Client: My target is a putative thiol-disulfide oxidoreductase from an unclassified Bradyrhizobium, possibly just one domain of it: MFRSGRSQFIVERPRKPLPPLKLQELNGKDVTLAPKPGHVTLVNLWATWCAACKTDLPTLAALERTWMPALDVWTICTDRRDVKTIRRYAEAIAMPRLSFADPHAQATNPANAETSIFATPAMPITYLIGTSGLIEGYVTGAAEWLSEPCQALLRYYLDLP

My starting binder is a 63-residue minibinder: NEREMREMREYAEKYSHKELVELLEEVILFSSKNPVINEEELKSMSEKELREHIEKHYEAMLQ

Where does it sit?

Consultant: Mostly on target loops around W49, T78 to R81, and T108 to M123. Binder M8, Y11, L23, E26, V27, F30, Y58 and M61 surround target W49. All structures and binding effects here are model predictions, so experiments might disagree.

Client: What happens to affinity when L29Y goes into the binder?

Consultant: Predicted affinity rises, making this the current lead. In binder helix 2, leucine touches target P110 and A111. Tyrosine keeps P110, reaches A113 and P121, and hydrogen-bonds to the A119 backbone. A ring with a polar tip seems to suit this proline-rich surface.

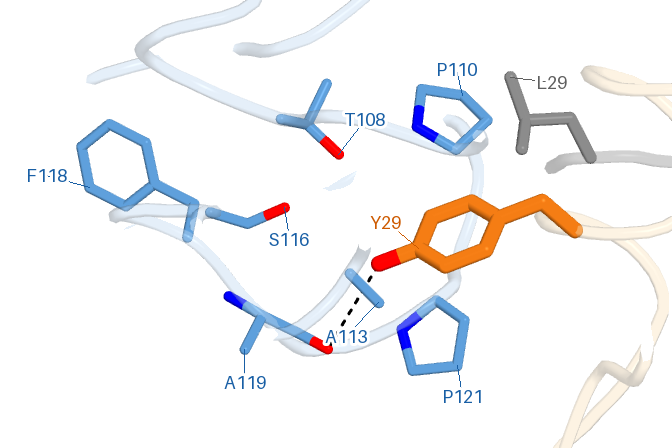
L29Y near target P110, A113, A119 and P121, with the old side chain gray, the new orange and target residues blue. Only one of the repeated predictions is pictured each time, with dashes for its possible hydrogen bonds; the text counts only contacts that most of the models share.

Client: Is V27A/Y29I/F30W tolerated without loss of affinity?

Consultant: No, predicted affinity drops sharply, and the binder cannot be placed reliably. These helix 2 substitutions shrink a contact with target W49, remove the tyrosine hydroxyl, and enlarge the ring lying against target W49 and M123. Any could be responsible.

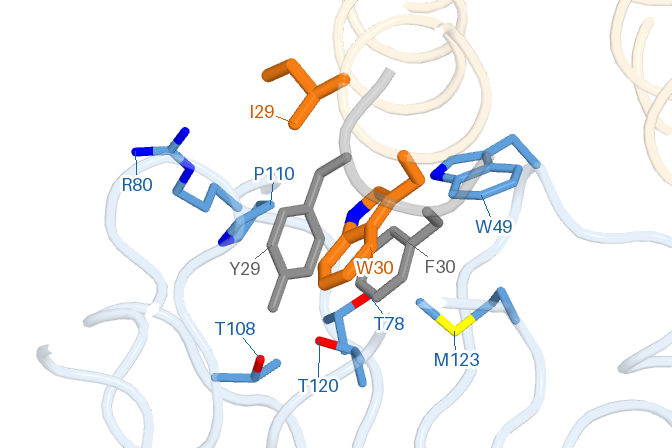
F30W and Y29I near target W49, P110 and M123.

Client: Could Y15W/V27Y cost the binder some grip?

Consultant: Yes, the modelled grip loosens greatly, leaving the binding position uncertain. Binder loop residue Y15 hydrogen-bonds to target R81, a bond tryptophan may not reproduce. Tyrosine at 27 might also crowd target W49.

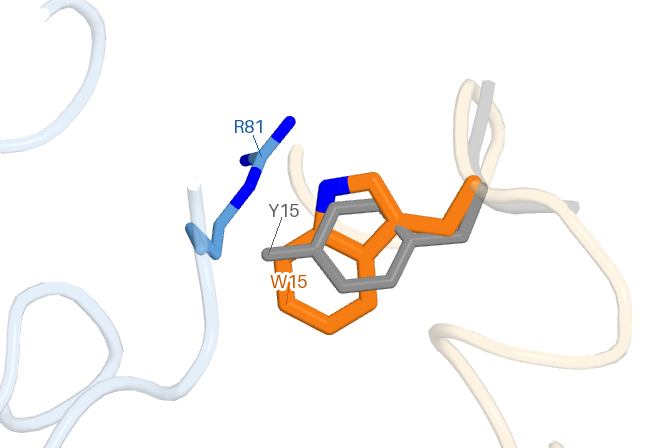
Y15W near target R81, overlaid on the earlier design's pose.

Client: True or false: E19S/L23M would cost some binding.

Consultant: True, much predicted binding is lost, with no dependable pose. In helix 2, E19 has no lasting target contact in the current lead, while L23 rests against target W49. Flexible methionine may support that ring less well, but serine's effect cannot be separated.

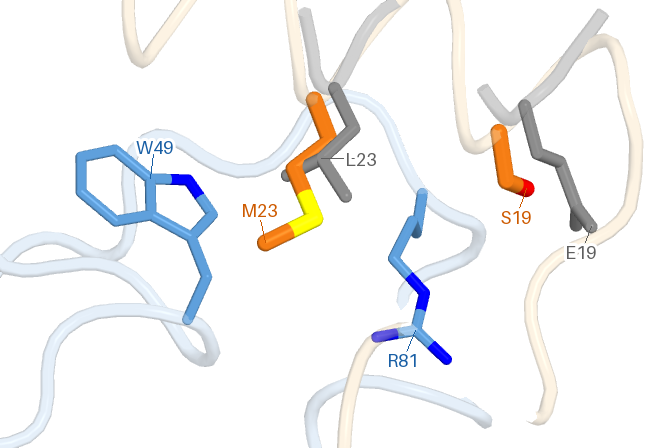
L23M and E19S near target W49 and R81.

Client: Should I prioritize V27M/Y29H/I37E?

Consultant: No, predicted binding falls. M27 still meets target W49, but H29 keeps only P110, losing A113, P121 and the A119 hydrogen bond. Loop residue I37 grazes target P110, whereas glutamate makes no lasting contact. Histidine's shorter reach is one plausible cause.

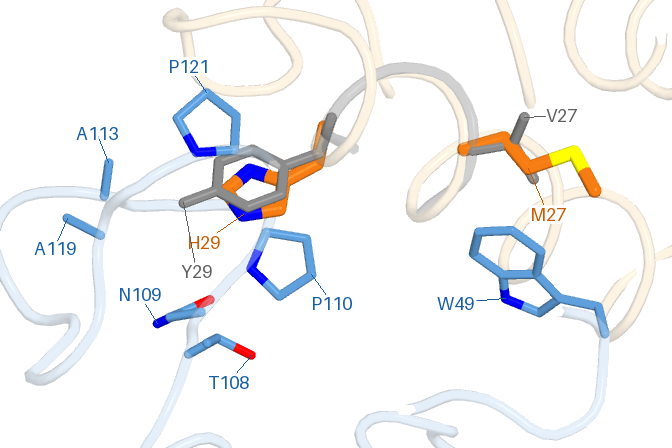
Y29H and V27M near target W49, P110, A113 and A119.

Client: What does M8L/Y29F/F30K do to affinity?

Consultant: Computed affinity falls steeply, and no trustworthy pose emerges. Leucine reshapes a helix 1 contact with target W49, phenylalanine lacks Y29's hydroxyl, and lysine puts charge into F30's largely nonpolar surroundings. That charge looks costly, though it is not isolated.

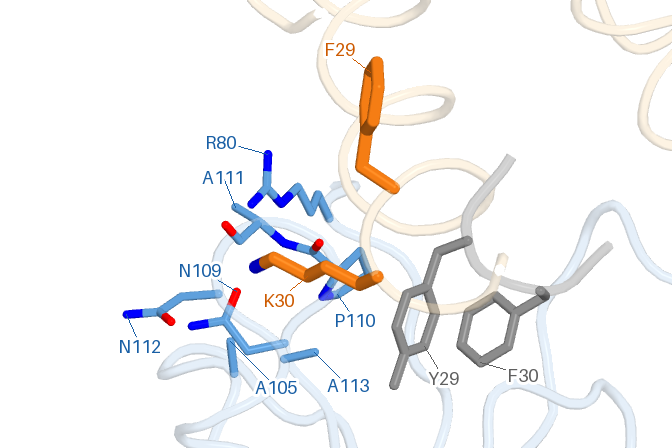
Y29F and F30K near target R80, P110 and A113, overlaid on the earlier design's pose.

Client: Is E26W/Y29V tolerated?

Consultant: No, the predicted loss is large and the placement unreliable. Binder E26, in helix 2, hydrogen-bonds to target W49 and the R80 backbone. Tryptophan cannot accept hydrogen bonds as a carboxylate does, and valine lacks Y29's reach, so both anchors may suffer.

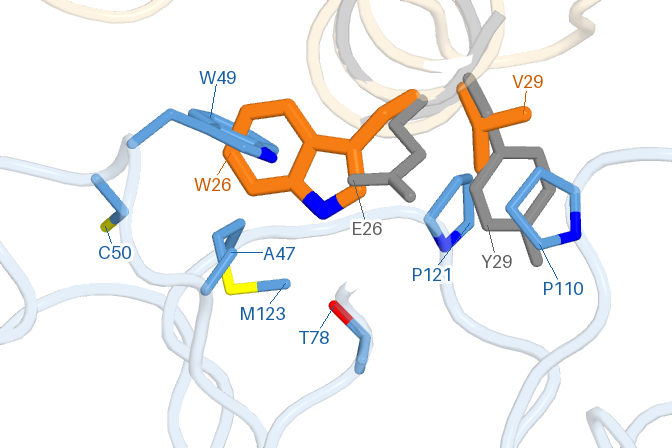
E26W and Y29V near target W49, T78 and P110, overlaid on the earlier design's pose.

Client: Could F30H loosen the grip?

Consultant: Yes, the predicted grip loosens. Histidine keeps target W49 and M123 and adds hydrogen bonds to T120 and the A122 backbone, but gives up T108 and P121. I infer that these bonds do not repay the loss of phenylalanine's hydrophobic surface.

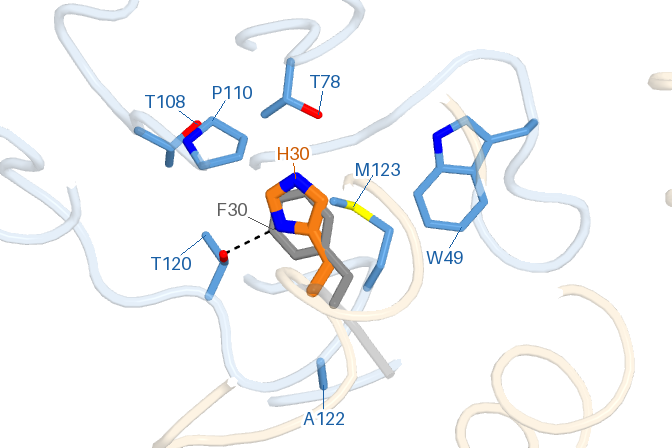
F30H near target W49, T120, A122 and M123.

Client: True or false: F30E/S32T/Y58R would cost binding.

Consultant: True, modelled binding falls heavily, with the pose unresolved. F30 and helix 4's Y58 both lie against target W49, and Y58 hydrogen-bonds to its backbone. Charging both positions probably disrupts that enclosure. Loop residue S32 only brushes target P121, and threonine's share is unknown.

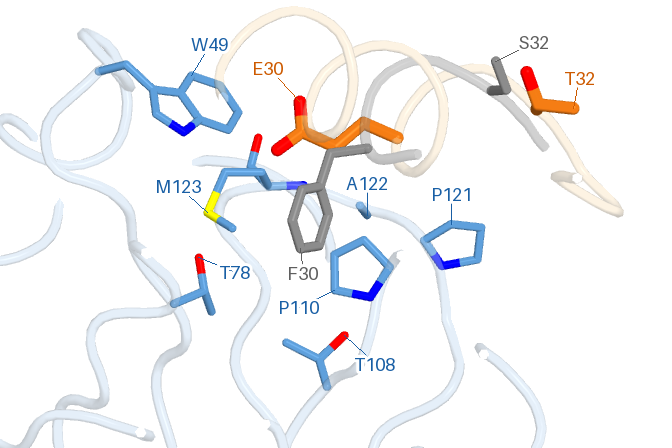
F30E and S32T near target W49, P121 and M123, overlaid on the earlier design's pose.

Client: Should I prioritize E22D/E25V/H57N?

Consultant: Yes, predicted binding rises, and this becomes the current lead. In helix 2, the salt bridge to target R80 passes from E25 to D22, while V25 nestles against target R80 and P110. Binder E26 also gains a hydrogen bond to target T78. N57, in helix 4, stays off the interface. Keeping a charge pair while adding nonpolar contact may explain the gain, though no substitution is isolated.

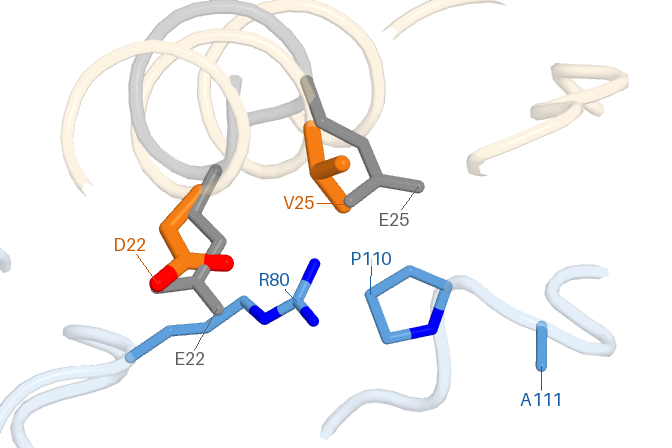
E25V and E22D near target R80, P110 and A111.

Client: What happens to affinity with I37Q?

Consultant: Predicted affinity falls. In the current lead, this loop isoleucine rests on target P110, and glutamine loses that contact. Binder E26 also loses its bond to target T78. Proline's nonpolar ring probably prefers a hydrophobic neighbor.

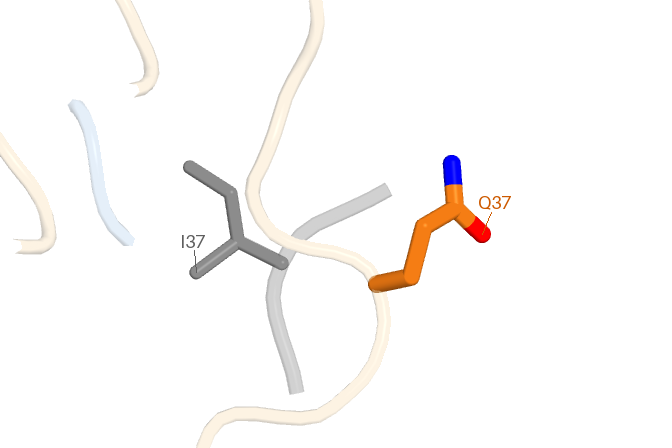
I37Q, with the old binder overlaid on the new pose and no target residue close enough to draw.

Client: Is K48E tolerated?

Consultant: No, computed affinity declines. Neither side chain at this helix 4 position holds a target contact. Elsewhere, binder V25 loses target R80 and binder E26 loses target T78, but the contacts do not show why a remote charge reversal matters.

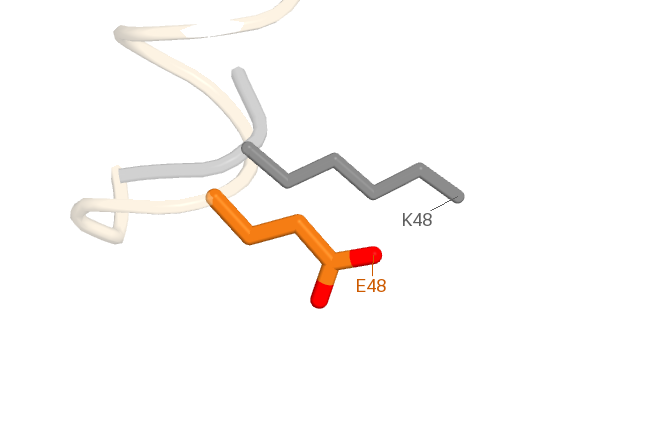
K48E, with no target residue close enough to draw.

Client: Could E4Q/Y15L/E26A cost some grip?

Consultant: Yes, the predicted grip weakens drastically, with no convincing placement. E4, in helix 1, has no stable contact here. However, leucine cannot make Y15's hydrogen bond to target R81, nor alanine E26's side-chain bonds around target W49 and T78. Those losses are the likelier causes.

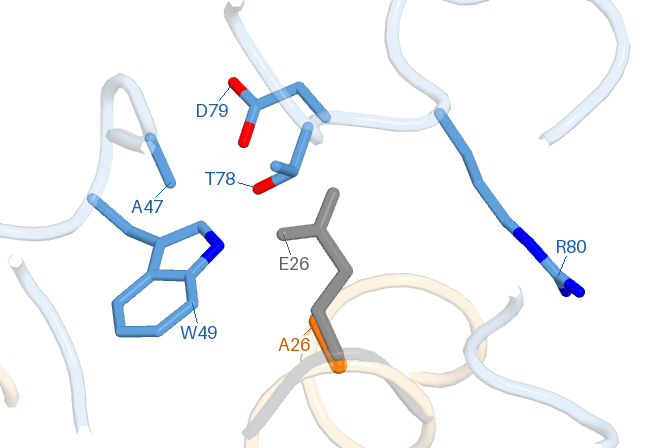
E26A near target W49, T78, D79 and R80.

Client: True or false: M8Y/V25W would cost binding.

Consultant: True, expected binding drops sharply and the pose becomes uncertain. Binder M8 lies against target W49, and binder V25 against target R80 and P110. Either larger ring could overfill its space.

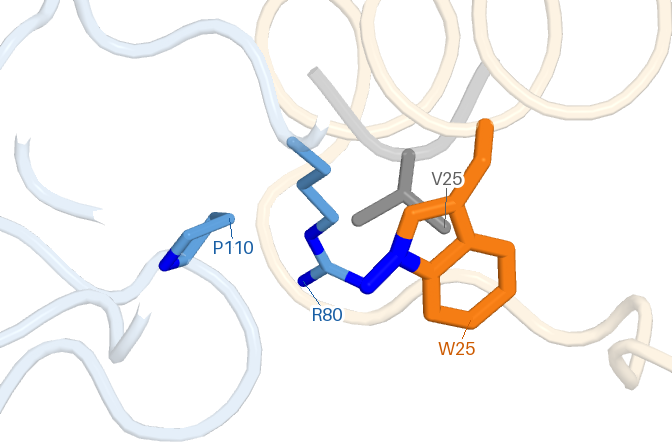
V25W near target R80 and P110.

Client: Should I prioritize K18D/S44T?

Consultant: Yes, predicted binding improves, so this is now the current lead. Positions 18 in helix 2 and 44 in helix 3 have no persistent target contact before or after. Binder Y15 gains packing against target R81, while binder Y11 loses its hydrogen bond there. These shifts do not clearly explain the gain.

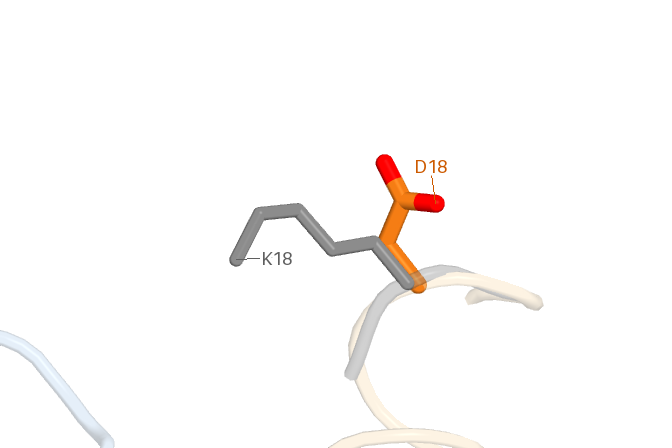
K18D, with no target residue close enough to draw.

Client: What happens to affinity with L42Y?

Consultant: Predicted affinity falls steeply. Neither residue at this helix 3 position engages the target, although binder P35 loses target A113. Tyrosine might disturb the binder's own packing, but the interface contacts cannot account for so large a drop.

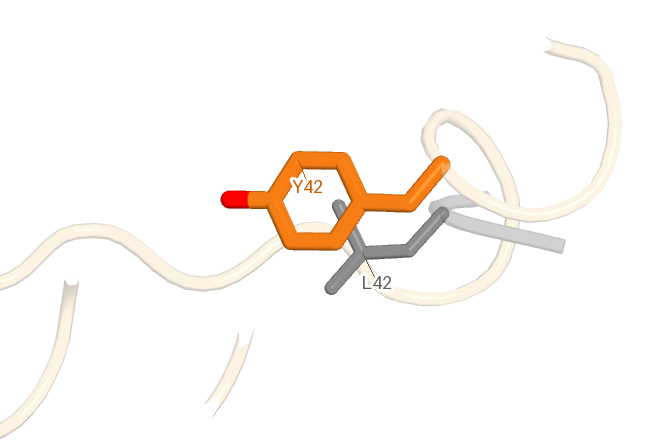
L42Y, with no target residue close enough to draw.

Client: Is N1R/K48E tolerated?

Consultant: No, computed affinity is much lower. Both the N-terminal residue and position 48 lack lasting target contacts before and after, so the cause is unclear. K48E alone is unfavorable in the previous lead and may contribute.

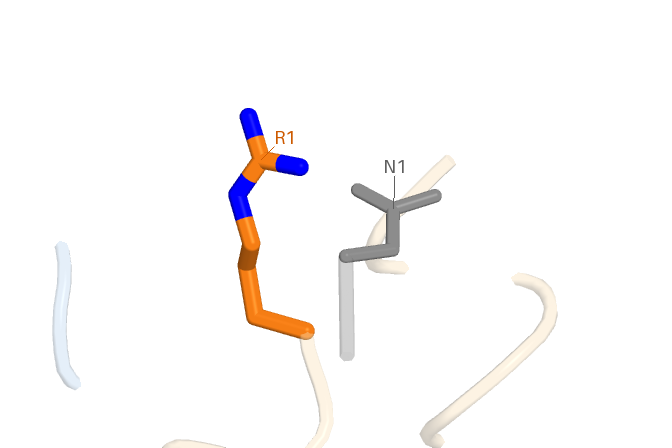
N1R, with no target residue close enough to draw.

Client: Which design is best overall?

Consultant: The one carrying K18D/E22D/E25V/L29Y/S44T/H57N, which has a confidently modelled interface and far better predicted binding than the start: NEREMREMREYAEKYSHDELVDLLVEVIYFSSKNPVINEEELKTMSEKELREHIEKNYEAMLQ

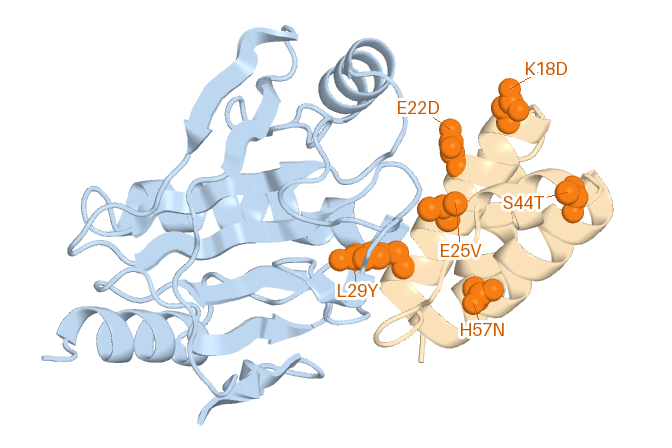
The final complex, with the target pale blue, the binder pale orange and side chains that differ from the start as orange spheres.

Client: So what does this target want from a binder?

Consultant: The predictions favor a largely nonpolar enclosure for target W49, built from binder M8, Y11, L23, V27, F30, Y58 and M61, with binder E26 supplying a hydrogen bond. Around target P110, they favor compact hydrophobic side chains at binder 25 and 37, and tyrosine at 29, which finally hydrogen-bonds to target S116 and the F118 backbone. Acidic partners suit the target's arginines: binder D22 and E39 pair with R80, and binder E19 with R81, which binder Y15 also hydrogen-bonds to.

Single substitutions give the firmest support, for Y29, F30 and I37. The predictions discourage polar replacements at 30 and 37 and, less certainly, added bulk at 8, 25 and 27 or removal of the E26 carboxylate. They also favor keeping binder L42 and K48, even though neither holds a target contact.